Mutations in a minibinder against a DUF1508 domain-containing protein

The binder covered a surface of strands and adjoining loops on its target, a DUF1508 domain-containing protein from Pseudomonadota. The strands presented tyrosines among polar and charged side chains, while the loops mixed small nonpolar residues with polar ones. All structures and changes in binding described here came from computation, not experiment.

Target sequence: MYFYLYKSAVDEQWRWNLKTKNHESIADGTEVYQNKEDAIHGIHLLKAKANAAQVFDASTNSLLSSN

Starting binder, 94 residues: SAFLRLQRLSPNEVRLEVPLDGLVAIETIPALGSKEEMRRNLRELFANIESEKDVEKVMNSPLFQKYFGKLSKKYARRLVKFMRKAFKKLPPNQ

Predicted starting complex, target first:
């Protein structure tokens, strides 16, 4: 998997998505950035924090991360 | 060079991705037929744009509205201009 950092052809703002080795997108960043470096920072922040993220299951109103 | 990637997201939606010259157009559009039918429809829309007058004609066409009707007029115009450039560089079988 790899992050795909790109500048939109339509609004010239920076975005990212997460791609498989087959280049299919499986997740999108929700934020839109005017500067490339801000988008890169957003990716780095996600990478630094995602491993410890808990999973909240809205259908049960409870956390799953106890596994 | 330009290429056209289509990724089915669900029975009803396809992700369109077109990179050209360091920029990328990415849109989620309705799944209207197979990927092959959608490729033909997109080429019909964008491969025959010869002038700025044709940009407005494409934007107002029923086929464009089926895929891109949710877009604002300003956004749609920018998209059509970019797609015109990209589809001039696509291989004939994309």
């Amino acid at each position: 998997m790899y992050f795909y950092l790109y500048k939109s052809a339509v609004d010239e703002q920076w975005r990212w998505n997460l791609k498989t080795k087959n280049h299919e997108s499986i997740a999108d960043g929700t934020e839109v950035y005017q500067n490339k470096e801000d988008a890169i920072h957003g990716i780095h922040l996600l990478k630094a924090k995602a491993n410890a993220a808990q999973v909240f299951d809205a259908s049960t109103n409870s956390l799953l991360s106890s596994n | 060079s330009a290429f056209l990637r289509l990724q089915r997201l669900s029975p009803n939606e396809v992700r369109l991705e077109v990179p050209l010259d360091g920029l990328v157009a990415i849109e989620t559009i309705p799944a209207l037929g197979s990927k092959e039918e959608m490729r033909r429809n997109l080429r019909e829309l964008f491969a025959n744009i010869e002038s700025e007058k044709d940009v407005e004609k494409v934007m107002n066409s029923p086929l464009f509205q089926k895929y891109f009707g949710k877009l604002s007029k300003k956004y749609a115009r920018r998209l059509v201009k970019f797609m015109r450039k990209a589809f001039k560089k696509l291989p004939p079988n994309q």

In the starting model, the binder's third strand, including L23, V24 and I26, lay against target Y4, Y6, K7 and A9. Its fourth helix brought Y75, R78, L79 and F82 to the target loop containing A9 and V10. Binder R15 and E17 formed salt bridges with target D28 and K19, respectively, and binder Q7 met target E24 and S25. Each round was compared with the incumbent, the best design up to that point.

1. A25V, in the third strand, was predicted to be advantageous and became the incumbent. Alanine had only grazed target A9, whereas valine grazed both A9 and V10, and binder Y75 gained contact with target D11. Valine's preference for strands may have mattered more than these light contacts.

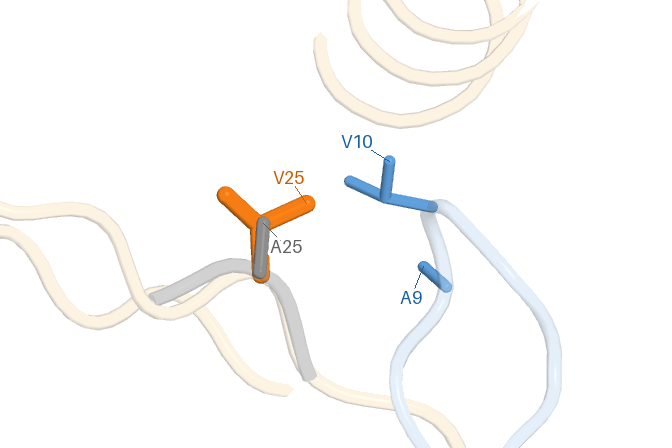
A25V beside target A9 and V10, with the old side chain in gray, the new one in orange and target residues in blue. Each close-up shows one of several predicted models, with close polar atoms joined by dashes; some don't hold up in repeat predictions, and the text doesn't count them.

2. With L23D, also in the third strand, the modelled interface deteriorated. Leucine had rested against target K7 and A9, which aspartate scarcely reached, and binder V24 lost contact with target Y4. A negative charge near the lysine apparently could not replace nonpolar packing.

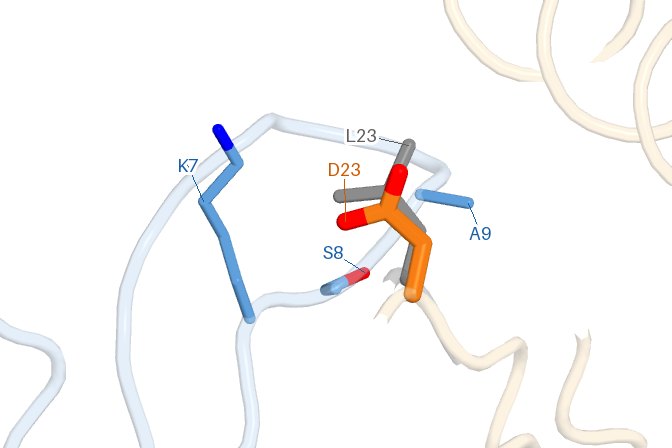
L23D with target K7, S8 and A9.

3. R78Y, in the fourth helix, was expected to reduce affinity sharply. Arginine's hydrogen bond to the backbone of target V10 gave way to a marginal contact with target A9. Binder Y75 and L79 also lost contact with target D11 and V10, respectively, suggesting that the rigid ring unsettled the helix against this loop.

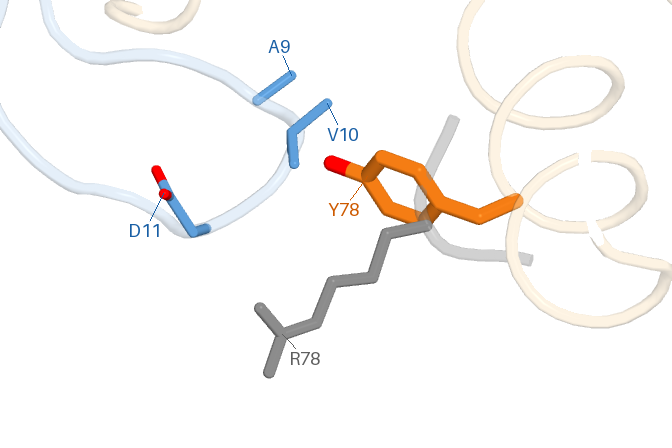
R78Y with target A9, V10 and D11.

4. E27D, in the third strand, was predicted to be severely damaging. Glutamate had only brushed target V10, and the aspartate could not be placed reliably. The contacts did not explain so large an effect, although aspartate is generally less suited to strands.

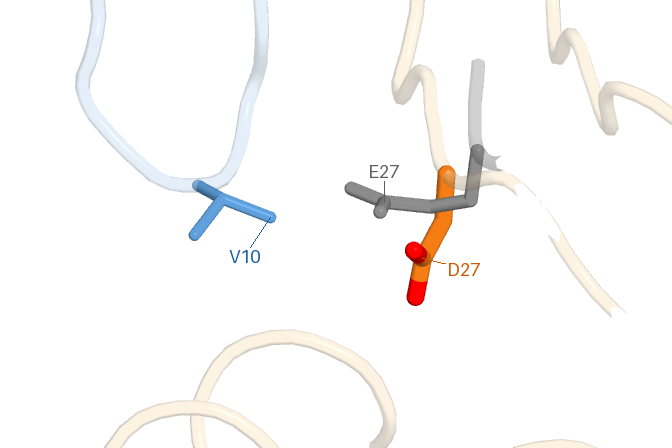
E27D near target V10.

5. The modelled interface deteriorated greatly with V24L, in the third strand. Like valine, leucine lay against target Y4 and Y6 and made main-chain hydrogen bonds with target K7 and A9. Elsewhere, binder E17 gained a hydrogen bond to target S25 and binder R78 settled against target V10, but binder Y75 left target D11 and binder L79 left V10. The larger side chain may have shifted how the binder sat.

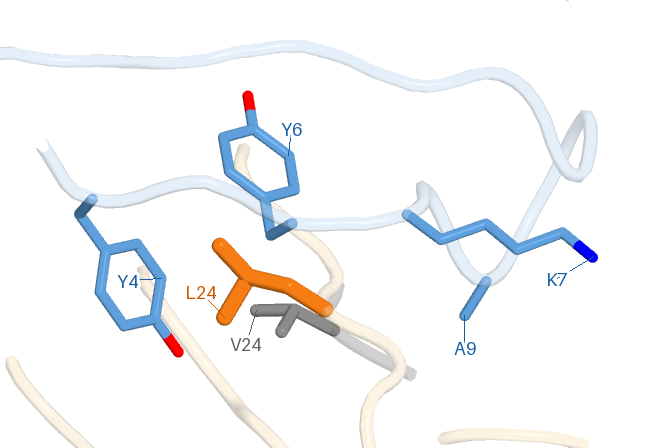
V24L among target Y4, Y6, K7 and A9.

6. V24M was expected to hurt binding substantially. Methionine retained valine's tyrosine contacts and main-chain hydrogen bonds, so the contacts offered no explanation. A compact, beta-branched residue may have held this paired strand better than a long, flexible one.

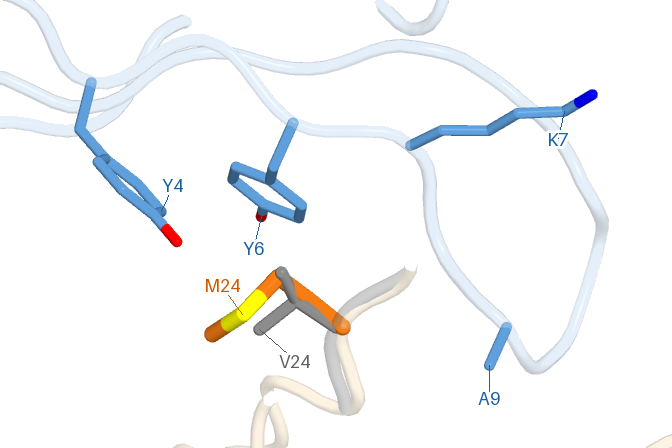
V24M among target Y4, Y6, K7 and A9.

7. E17Y, in the second strand, was predicted to be highly damaging. Tyrosine lay against target K19 but could not preserve glutamate's salt bridge, which was probably part of the cost. Target Y4 also exchanged contact with binder V24 for binder I26, and binder R15 parted from target S25.

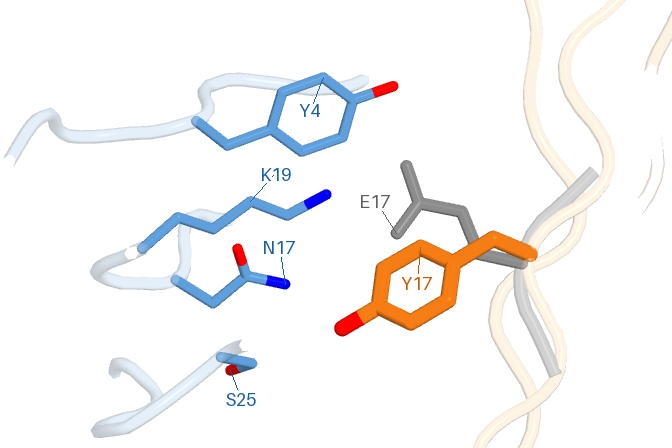
E17Y with target Y4, N17, K19 and S25.

8. R5Q, in the first strand, was predicted to be tolerated, with essentially no change, and was not carried forward. Arginine had touched target H23 while lying near the like charge of target K19; glutamine instead hydrogen-bonded to the H23 backbone. Relief of repulsion and the new bond may have just offset the lost packing.

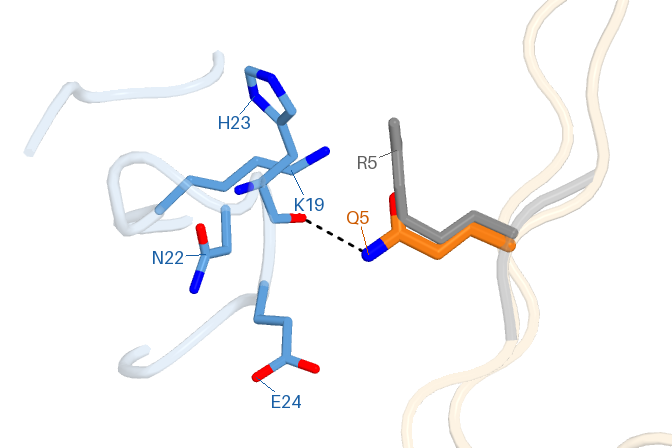
R5Q with target K19, N22, H23 and E24.

9. I26Q, in the third strand, was expected to enhance affinity, making A25V+I26Q the incumbent. Glutamine kept isoleucine's contact with target Y6 and added hydrogen bonds to target Y6 and N17. An amide can both donate and accept such bonds, and this plausibly outweighed the loss of packing by binder Q7 and R15 against target S25.

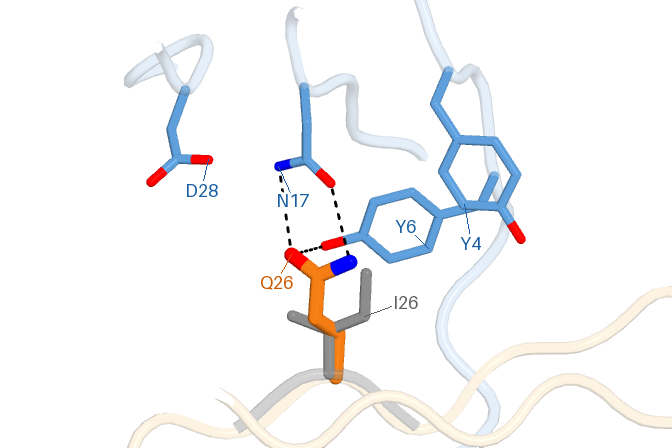
I26Q with target Y4, Y6, N17 and D28.

10. A large reduction in affinity was expected from E17R. In place of the salt bridge, arginine lay against target Y4 and K19, putting positive charge beside the lysine. Binder R5 was no longer near that lysine and binder Q7 regained packing with target S25, but turning attraction into repulsion probably dominated.

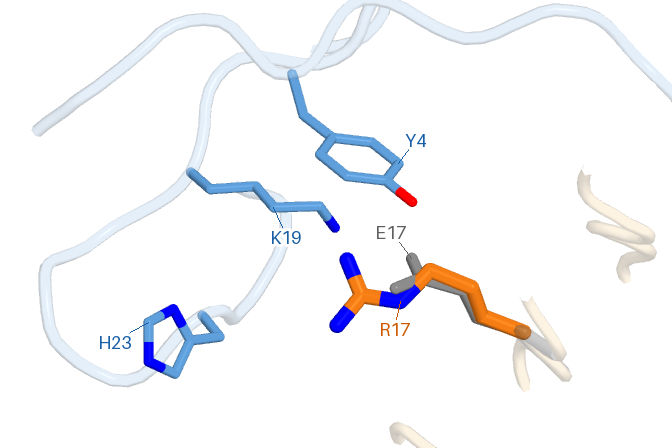
E17R with target Y4, K19 and H23.

11. V24I made the modelled interface deteriorate markedly. The tyrosine contacts and main-chain pairing persisted, while target S25 gained packing from binder Q7 and a hydrogen bond from binder R15, so no lost contact accounted for the result. Because isoleucine is also beta-branched, added size was the likeliest factor shared with leucine and methionine.

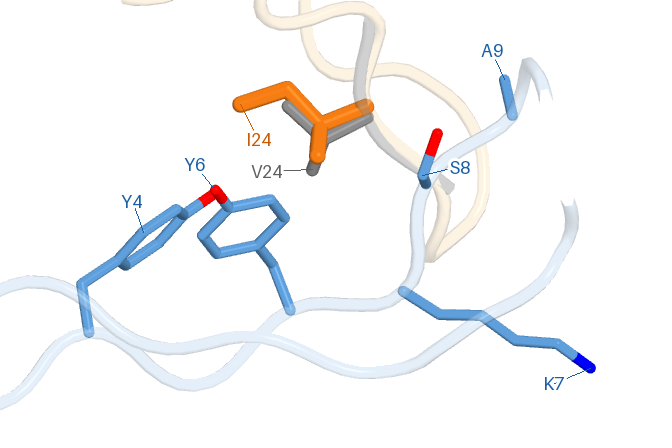
V24I with target Y4, Y6, K7, S8 and A9.

12. Y75T, in the fourth helix, was expected to hurt. Tyrosine had spanned target V10 and D11, whereas threonine reached only V10, against which binder R78 now packed in place of binder L79. New contacts from binder Q7 and R15 to target S25 seemingly did not make up for the ring's reach.

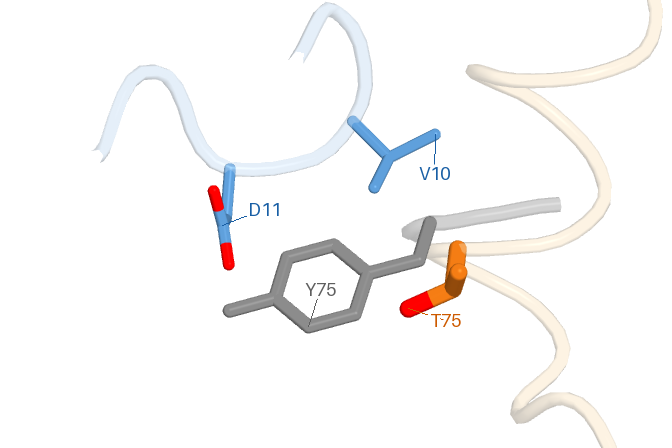
Y75T beside target V10 and D11.

13. E17V was predicted to be damaging. Valine gave up the salt bridge to target K19 and made no consistent target contact, although binder Q7 regained packing with target S25. The penalty was milder than for tyrosine or arginine, suggesting that losing the bridge was costly and that bulk or positive charge added to the cost.

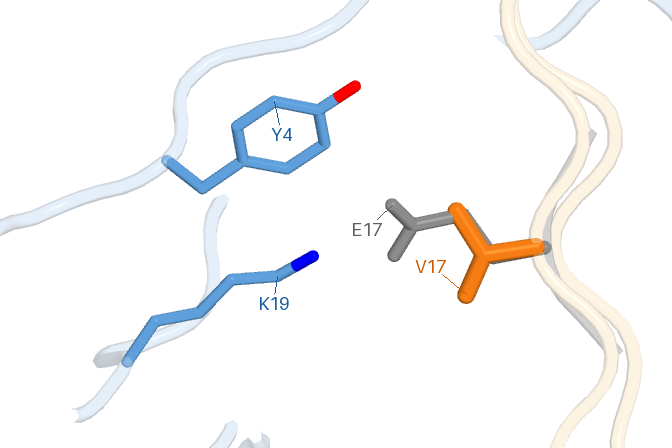
E17V with target Y4 and K19.

14. Q26T was expected to reduce affinity. Threonine still touched and hydrogen-bonded to target Y6 but lacked glutamine's bond to target N17, while binder R15 returned to target S25. Since isoleucine had also lacked the N17 bond, reaching that residue was probably part of glutamine's advantage.

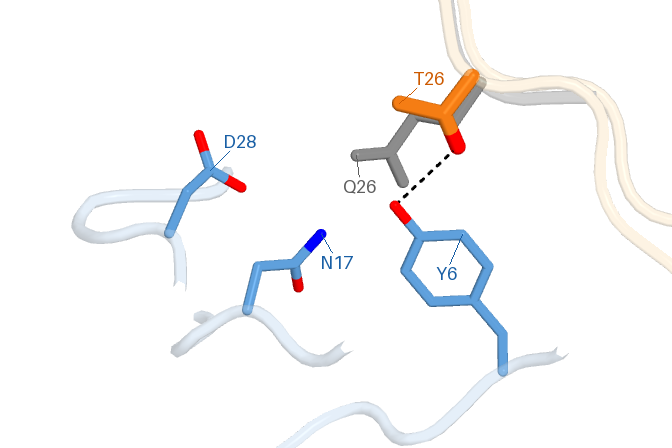
Q26T with target Y6, N17 and D28.

15. With R78P, the modelled interface deteriorated severely. Proline only skimmed target A9 and V10 and lost the hydrogen bond to the V10 backbone, although binder R15 gained one to target S25. Tyrosine had lost the same bond, pointing to a common cause, and proline may also have strained the helix.

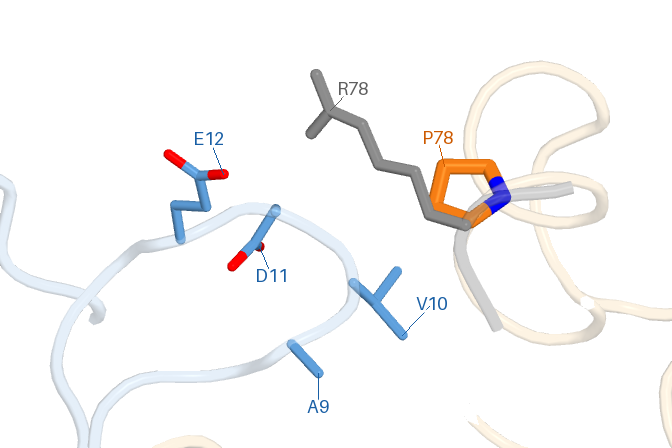
R78P with target A9, V10, D11 and E12.

16. P19Y, in the second strand, was expected to hurt binding. Proline had lightly touched target Y4, whereas tyrosine hydrogen-bonded to target K19. Binder R5 traded packing for a backbone hydrogen bond at target H23, and binder Q7 and V25 settled against target S25 and A9, respectively. However, binder L23 lost its packing with target K7 and A9, which may have outweighed these gains.

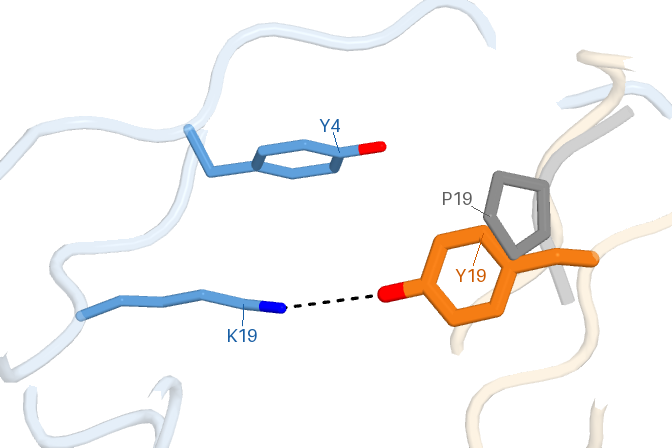
P19Y with target Y4 and K19.

17. G22M, in the loop before the third strand, was predicted to be damaging. Methionine, like glycine, hardly reached target K7. Binder R15 gained a hydrogen bond to target S25, and binder R5 lost contact with target H23. These changes gave no clear explanation, though the loop may have needed glycine's backbone freedom.

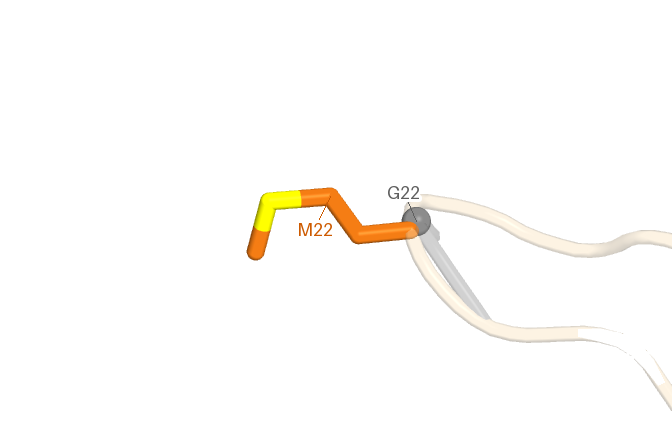
G22M, with no target residue close enough to be drawn.

The best design overall was A25V+I26Q, which was predicted to bind better than the starting design and had a confidently modelled interface.

Final binder: SAFLRLQRLSPNEVRLEVPLDGLVVQETIPALGSKEEMRRNLRELFANIESEKDVEKVMNSPLFQKYFGKLSKKYARRLVKFMRKAFKKLPPNQ

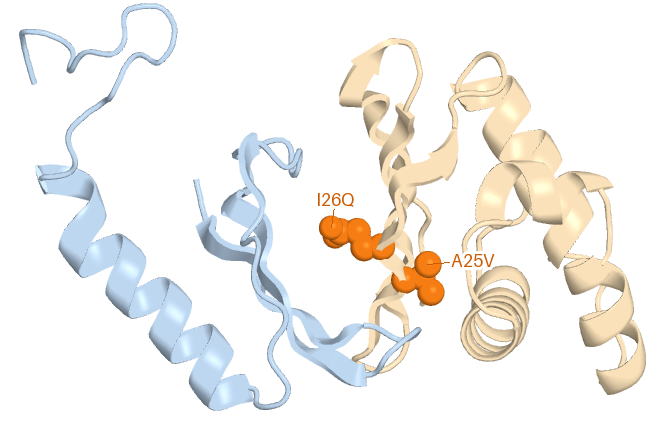
The final complex, with the target in pale blue, the binder in pale orange and the side chains changed by A25V+I26Q as orange spheres.

The predictions favored a binder whose third strand paired with the backbone of target K7 and A9. Along that strand, they preferred nonpolar leucine at 23, compact valine at 24 against the target tyrosines, valine over alanine at 25, and a glutamine at 26 long enough to hydrogen-bond to both target Y6 and N17. They also favored an acidic residue at binder position 17 opposite target K19 and, in the helix, tyrosine at 75 across target V10 and D11, with arginine at 78 bonded to the V10 backbone. Binder Q7, R15, L79 and F82 contributed contacts but were not varied, and position 5 accepted either arginine or glutamine.

On the binder, the predictions disfavored enlarging V24, making L23 acidic, removing the charge of E17, shortening Q26 or Y75, and replacing R78 with tyrosine or proline. They also favored keeping P19, G22 and E27, which hardly contacted the target yet were sensitive to the mutations tried.